Scientist: The target is the bacterial toxin RelE: MTWTIKYTSTAKVQLRKLDRPVAARILDYMDQRVAILDDPRTLGKALSGNLGGLWRYRVGDCRVICEIQGTSVSILVVKIGNRREVYR

The starting binder is a nanobody, numbered sequentially along its chain: QVQLQESGGGLVQPGGSLRLSCAASGFTGSIYLAYWVRQAPGEGREWVSVIGWDDGSTYYADSVKGRFTIARDNVKNTLYLLMDSLKSDDTAVYYCAALVDDPELGVFVLHWGQGTQVTVSS

Folding the sequences together gives this model.
């Protein structure tokens, strides 16, 4: 029915560096906009290069980098940050 | 299974008070961050308040600042929202959410309560 959004330890640390209202907005976007899609790739864009195979969502000034795990119907958030830092 | 159970909603007159509770159970890890949102009929969801579970830091939307207090009880794993000086504009379904450690999978997952209705009417 819906995708389960999971956050790595790295993503949690990165969420903690954000203003709490911004962090709450990201959490809400992932659960209320992305997780409810039949195909979560309907939003966001594919990444390439050393981040190849990952997917990116945009929430305000932040980027949310994910691994979409189709077999388990889950989306693993691996990195969160502004566009200058999240791709490193 | 992680479950969030909300309670404390109801009908109240303007100027009145309510205390919402959100009891979290069914996990062995820890809560990292918890928050309240609300949704009035025909409206989008509005973020209300958030608390950092480990350090107790609190933040409020401008619309509720000075009237609402978020709190948590680390022993009972319960989130609270103390609502004072209630106005008709506060009428909404209130939802709690918590980002909880899943130690079996080594990840954190956001969980939601079922919502509790708050109605402010004379």
């Amino acid at each position: 029915m819906t995708w389960t959004i999971k956050y790595t330890s790295t993503a949690k640390v990165q969420l903690r560096k954000l203003d709490r209202p911004v962090a709450a907005r990201i959490l809400d976007y992932m659960d209320q906009r992305v997780a409810i899609l039949d195909d979560p790739r309907t939003l966001g864009k594919a990444l390439s290069g050393n981040l190849g195979g990952l997917w990116r969502y945009r929430v305000g000034d932040c980027r949310v980098i994910c691994e979409i795990q189709g077999t388990s119907v889950s989306i693993l958030v691996v990195k969160i940050g502004n566009r200058r830092e999240v791709y490193r | 299974q992680v479950q969030l159970q909300e309670s404390g909603g109801g009908l109240v007159q303007p100027g009145g008070s309510l205390r919402l509770s959100c009891a979290a159970s069914g996990f062995t890890g820890s809560i990292y961050l918890a928050y309240w949102v609300r949704q009035a009929p025909g409206e989008g969801r509005e973020w209300v308040s958030v608390i950092g579970w480990d350090d107790g830091s609190t933040y409020y939307a401008d619309s509720v600042k000075g009237r609402f207090t978020i709190a948590r009880d680390n022993v009972k794993n319960t989130l609270y929202l103390l609502m004072d000086s209630l106005k008709s504009d506060d009428t909404a379904v209130y939802y709690c959410a918590a980002l909880v450690d899943d130690p079996e999978l080594g990840v954190f997952v956001l969980h939601w309560g079922q919502g509790t209705q708050v109605t402010v009417s004379s």

Colleague: Every structure and every gain, loss or tie in binding here is a computational estimate, not a measurement.

Scientist: Might the Y59K+V109A mutant be expected to bind more poorly than our starting template?

Colleague: Yes, much poorer binding is expected. In the template, binder Y59 rests against target R20, and binder V109 grazes target T4, I5 and K6. The mutant has no reliable modelled pose. A lysine beside an arginine could be repelled, but either substitution may be responsible.

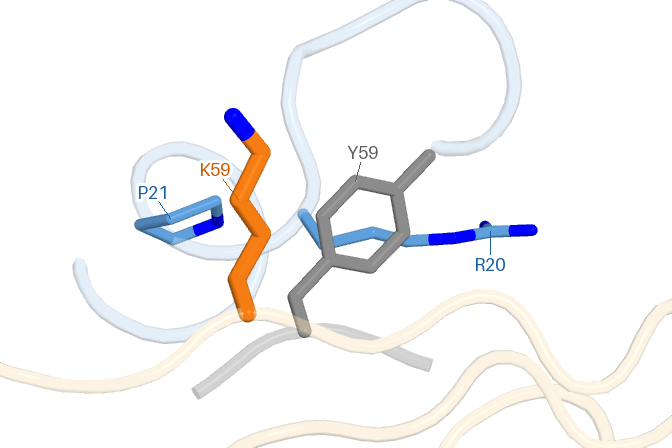
Binder Y59K beside target R20 and P21, with the old side chain gray, the new one orange and target residues blue. Throughout, dashed lines are the polar contacts of just the one model drawn; the description keeps to bonds found in a majority of the models.

Scientist: So if I introduce G52E, does binding go down?

Colleague: Yes, it is predicted to drop sharply. Binder G52, in CDR2, only brushes target R20, and with glutamate no convincing complex emerges. The opposite charges look attractive, but there may be too little room for a side chain.

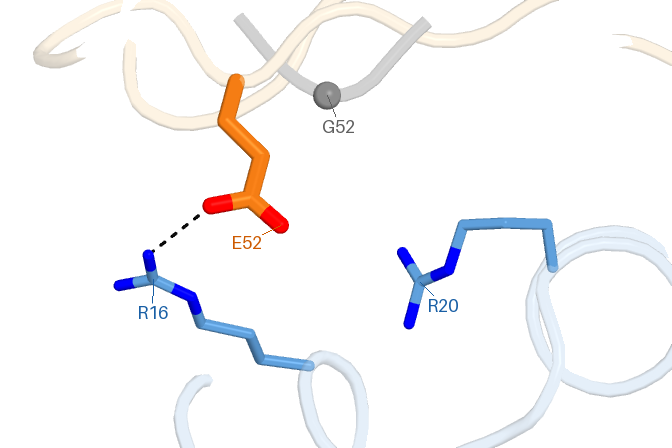
Binder G52E with target R16 and R20.

Scientist: I'm thinking about D55Y+F108K. Worth it?

Colleague: Probably not; binding is predicted to fall steeply. Binder D55 forms a salt bridge with target R20. Binder F108 lies against target Y7, T8 and K12, with a backbone hydrogen bond to that tyrosine. The mutant cannot be placed reliably, perhaps because it gives up both a charge pair and an aromatic surface.

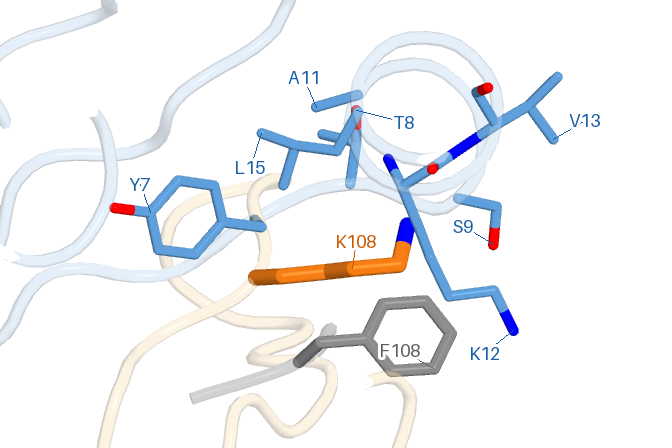
Binder F108K with target Y7, T8, S9, A11, K12, V13 and L15.

Scientist: Which better describes Y32L: a stronger binder than the template, or a weaker one?

Colleague: A stronger one, by prediction, so it becomes the template. In CDR1, leucine touches target K12 and R16 just as tyrosine does. Elsewhere, binder S57 loses its hydrogen bond to target R20, and binder F108 its packing against target Y7. These contacts don't explain the gain.

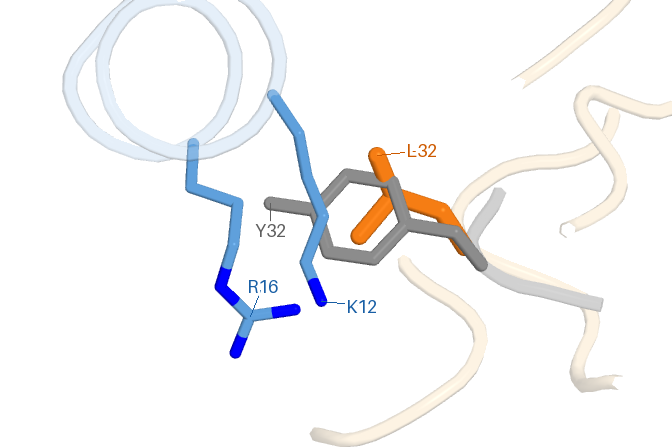
Binder Y32L with target K12 and R16.

Scientist: If D54W+V107W goes into the binder, is the complex more or less stable?

Colleague: Far less stable, as modelled. Binder D54 makes salt bridges with target R16 and R20, while binder V107 sits against target K6 and Y7. With two tryptophans there is no dependable pose. Lost charge pairing, crowding or both could be the cause.

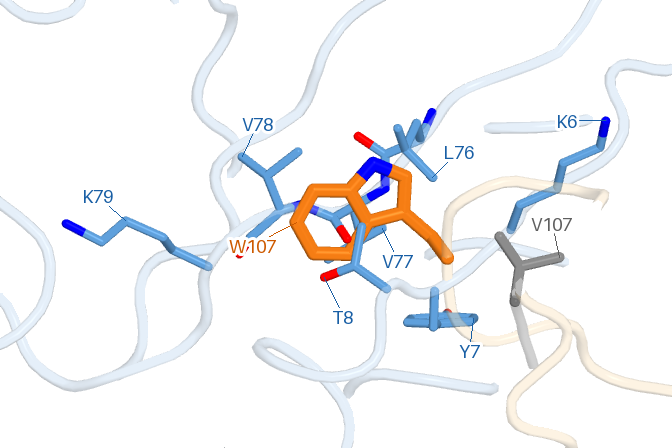
Binder V107W with target K6, Y7, T8, L76, V77, V78 and K79.

Scientist: Should I prioritize G52W when choosing which binders to make?

Colleague: No; predicted binding falls a long way. Where glycine just grazes target R20, tryptophan reaches target L15, R16 and R20. Although some contacts also appear elsewhere, binder L32 loses target R16 and binder V50 loses target P21. Bulk here probably disturbs how the neighbours fit.

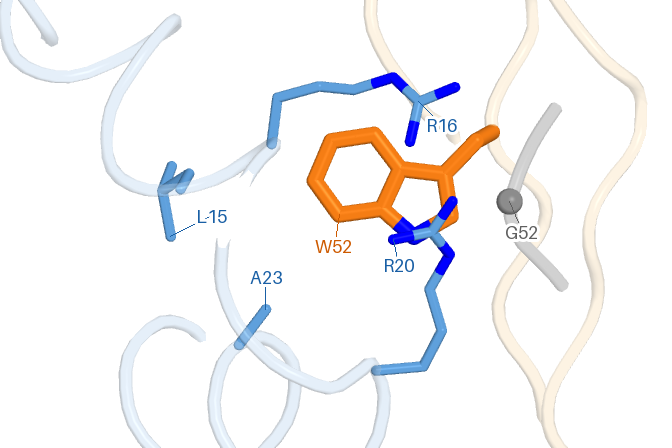
Binder G52W with target L15, R16, R20 and A23.

Scientist: Might L99F+V109I be expected to bind more poorly?

Colleague: No; it is expected to bind far better, and both CDR3 substitutions join Y32L in the template. Binder F99 keeps leucine's contacts with target Y7 and L27 and adds target L15. Binder I109 meets target K6, as valine does. The ring plausibly fills a hydrophobic patch more fully, though the credit can't be divided between the two.

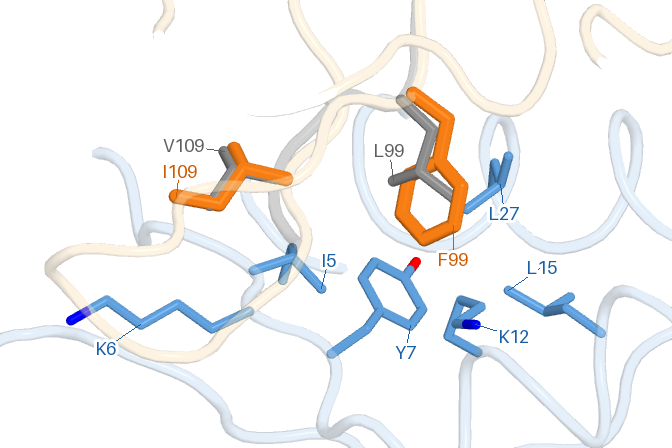
Binder L99F+V109I with target I5, K6, Y7, K12, L15 and L27.

Scientist: If I introduce Y35I+I109V, does binding go down?

Colleague: Yes, it drops in the prediction. Binder Y35 touches target A24 and hydrogen-bonds to target D28; isoleucine keeps only the first contact. Binder residue 109 still meets target K6 on returning to valine, but some packing against target P21, D31 and Q32 disappears elsewhere. The missing hydrogen bond may matter, as may the reversion.

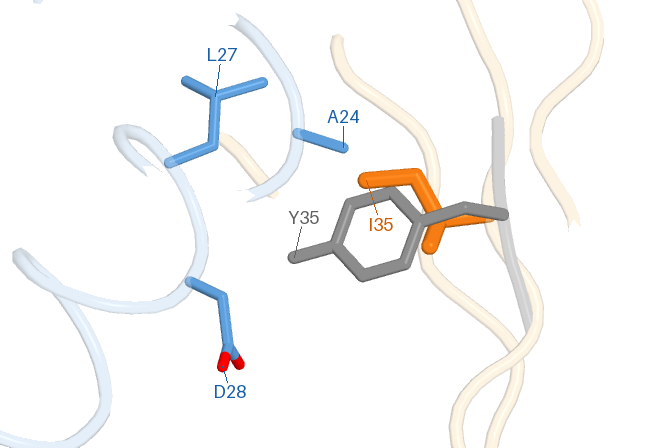
Binder Y35I with target A24, L27 and D28.

Scientist: How about G106K+F108W? Worth it?

Colleague: Probably, yes. A gain is predicted, and both enter the template. Binder residue 106 makes no consistent target contact before or after. Binder W108 keeps the backbone bond to target Y7 and the contact with K12, but sheds packing against target Y7, T8 and S9. Meanwhile, binder D54 and D55 gain contacts with target R16, and binder F99 reaches target K12. The benefit may be indirect, and could come from either substitution.

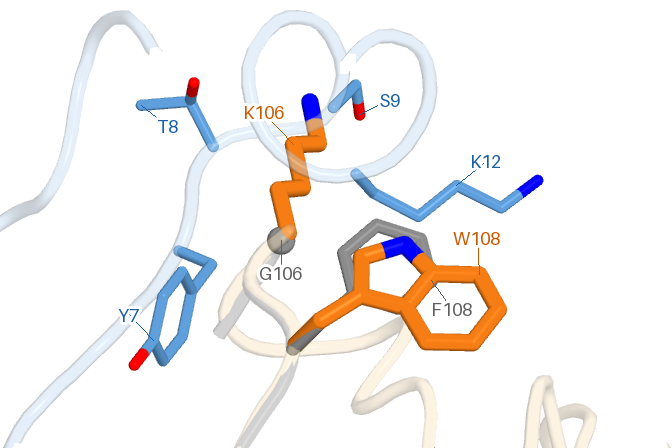
Binder G106K+F108W with target Y7, T8, S9 and K12.

Scientist: Is Y35H a stronger binder than the template, or a weaker one?

Colleague: Neither; computed binding is about the same, and the template keeps tyrosine. Histidine preserves the contact with target A24 and the hydrogen bond to D28, and also leans on that aspartate, while binder L110 loses target D31. Another ring that can donate a hydrogen bond seems to serve about equally well.

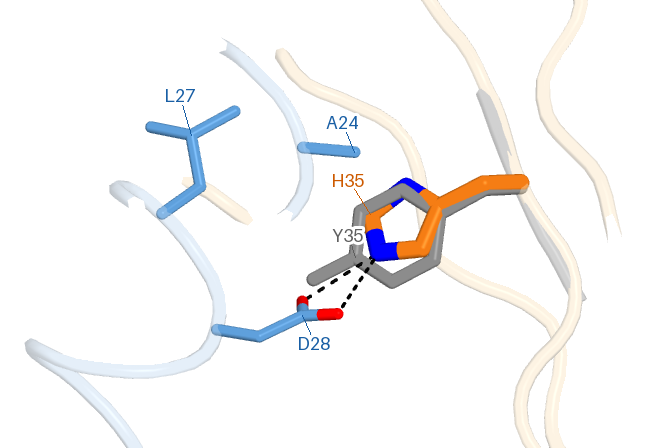
Binder Y35H with target A24, L27 and D28.

Scientist: With F99N in the binder, would the complex be more or less stable?

Colleague: Much less stable, according to the prediction. Binder F99 nestles among target Y7, K12, L15 and L27, and with asparagine no trustworthy pose remains. A small polar amide is presumably a poor match for this largely nonpolar patch.

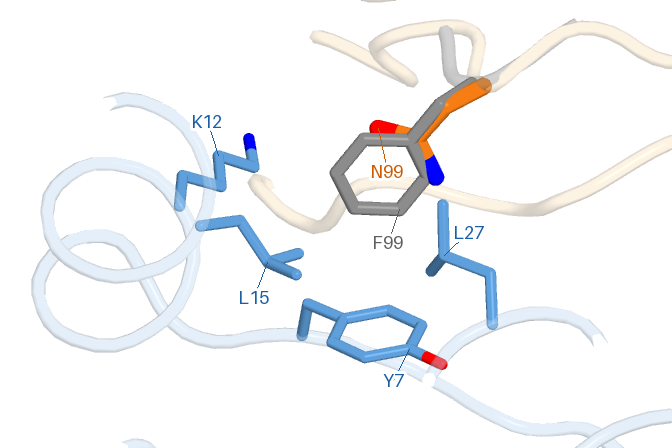
Binder F99N with target Y7, K12, L15 and L27.

Scientist: Should Y35F+S57D be a priority to make?

Colleague: No; expected binding falls heavily. The binder shifts, and its residue 35 leaves target A24 and D28 for target L54. Binder S57 skims target R20, whereas aspartate finds no lasting partner. Phenylalanine lacks the hydroxyl for bonding to target D28, which may contribute, but its effect isn't isolated.

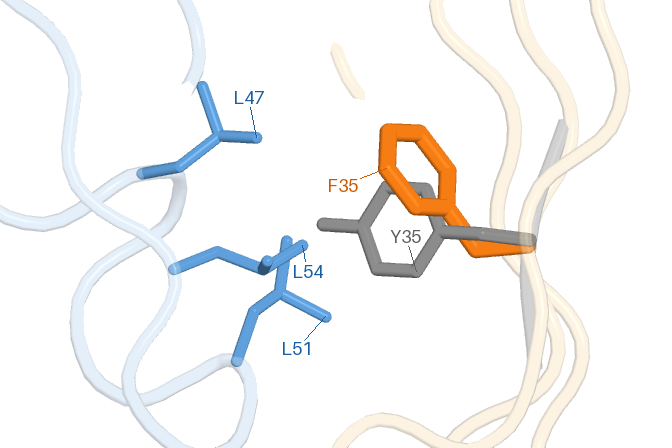
Binder Y35F with target L47, L51 and L54.

Scientist: Might V107E+W108Q bind the target more poorly?

Colleague: Yes, far poorer binding is expected. Binder V107 lies against target K6, and binder W108 against target K12 while bonding to the backbone of Y7. The mutant's placement is uncertain. Glutamine could make the same backbone bond, so this stretch may also need nonpolar side chains to hold it in place.

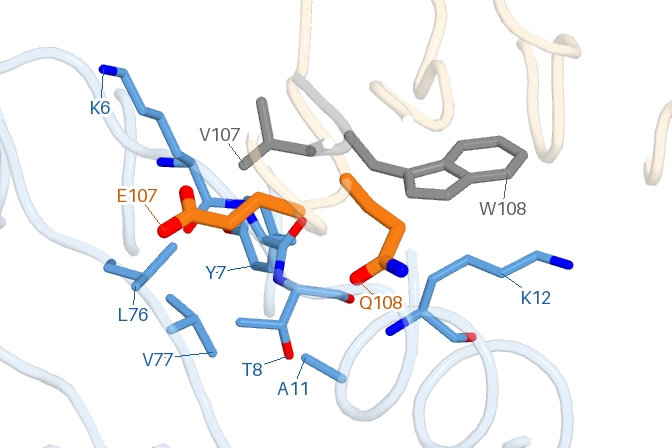
Binder V107E+W108Q with target K6, Y7, T8, A11, K12, L76 and V77.

Scientist: And if I introduce D54L+Y59K, does binding go down?

Colleague: Yes, modelled binding plunges. Binder D54 pairs with target R16 and R20, and binder Y59 covers target R20 and P21; the mutant has no credible pose. Removing an acid and adding a base beside two arginines probably spoils the charge match.

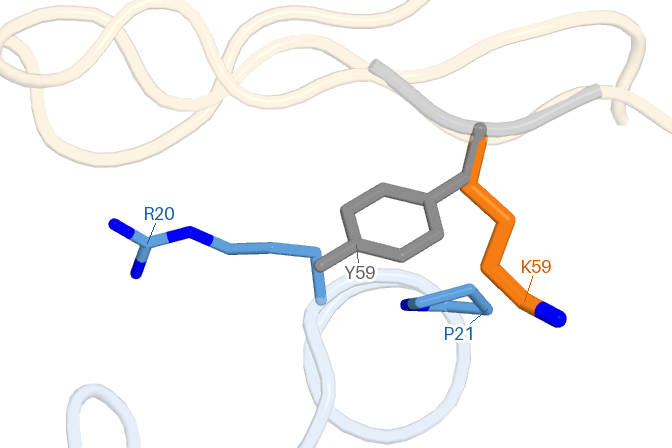
Binder Y59K with target R20 and P21.

Scientist: I'm considering L110V. Is it worthwhile?

Colleague: Probably not; binding is predicted to fall. Binder L110 spans target L27 and D31, but valine reaches only L27. Despite some new contacts elsewhere, target D28 loses its hydrogen bond with binder Y35 and its contact with binder W112. Leucine's extra length appears useful against this helix.

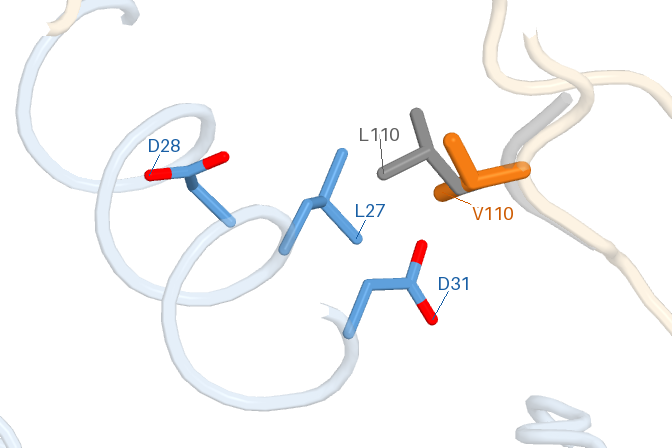
Binder L110V with target L27, D28 and D31.

Scientist: Which describes L32S: stronger than the template, or weaker?

Colleague: Much weaker, by prediction. Binder L32 rests on target K12 and R16. Serine touches and hydrogen-bonds to K12 alone, and the binder shifts, pulling its Y35 away from target A24 and D28. A larger side chain such as leucine or tyrosine probably covers the hydrocarbon stems of those basic residues better.

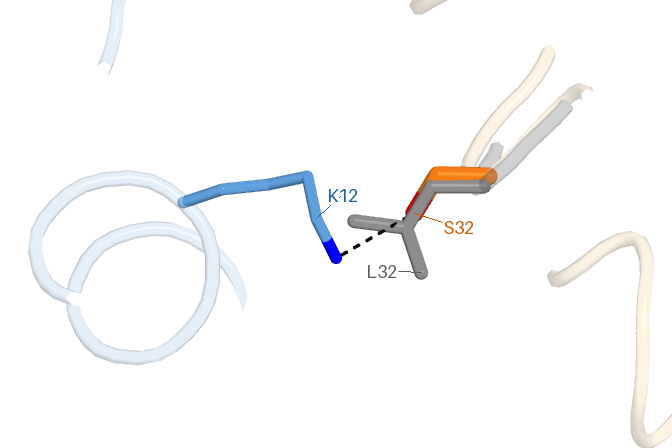
Binder L32S with target K12.

Scientist: Would L32V+D55S make the complex more or less stable?

Colleague: Far less stable, as computed. Binder L32 contacts target K12 and R16, and binder D55 forms salt bridges with target R16 and R20. The mutant settles into no reliable arrangement. Valine's shorter reach and serine's lack of charge could each contribute.

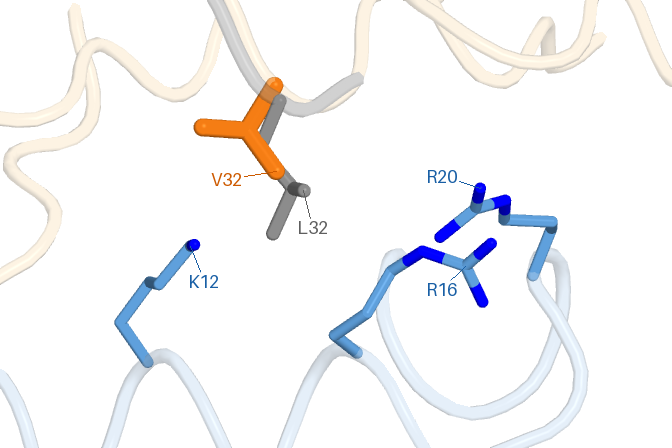
Binder L32V with target K12, R16 and R20.

Scientist: Should I prioritize G52L+Y59F?

Colleague: No; a large loss of binding is predicted. In the template, both positions sit by target R20. The mutant docks differently, with binder L52 against target V78 and binder F59 against target L54, E67 and V78. That fits crowding at binder position 52, though the lost tyrosine hydroxyl could matter too.

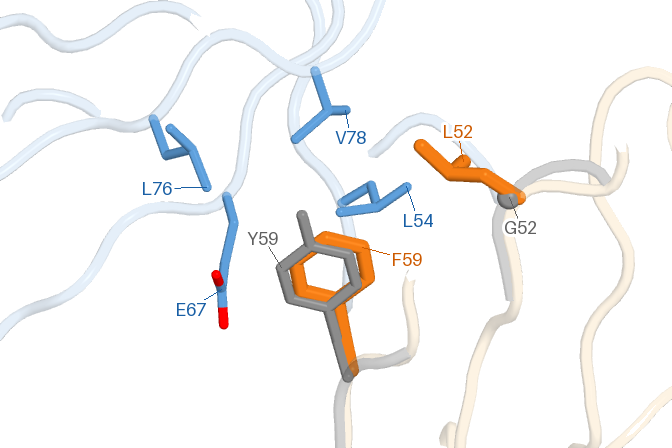
Binder G52L+Y59F with target L54, E67, L76 and V78.

Scientist: Which design comes out best overall?

Colleague: The one carrying Y32L+L99F+G106K+F108W+V109I, which has a confidently modelled interface and is predicted to bind far better than the start: QVQLQESGGGLVQPGGSLRLSCAASGFTGSILLAYWVRQAPGEGREWVSVIGWDDGSTYYADSVKGRFTIARDNVKNTLYLLMDSLKSDDTAVYYCAAFVDDPELKVWILHWGQGTQVTVSS

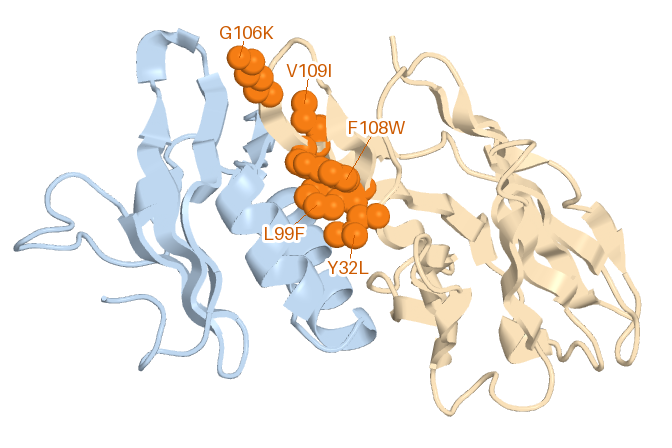
The whole final complex, with the target pale blue, the binder pale orange and side chains that differ from the start as orange spheres.

Scientist: So what does this target want from a binder?

Colleague: The predictions favor hydrophobic contacts from CDR3. Binder F99 sits among target Y7, K12, L15 and L27, and binder L110 reaches target L27 and D31. Binder V107 and I109 lie against target K6, flanking an aromatic residue at 108 whose backbone bonds to target Y7.

Around these, they favor binder leucine at 32 against target K12 and R16, and a hydrogen-bonding ring, tyrosine or histidine, at 35 facing target D28. They also favor keeping binder D54 and D55 opposite target R16 and R20, and binder Y59 over target R20 and P21, though that evidence comes from paired substitutions, as it does for 107 to 109.

On the binder, the predictions argue against replacing G52 with a bulky residue, putting small polar residues at 32 or 99, making 107 and 108 polar together, shortening L110, or moving CDR2 toward positive charge where it faces the target's arginines.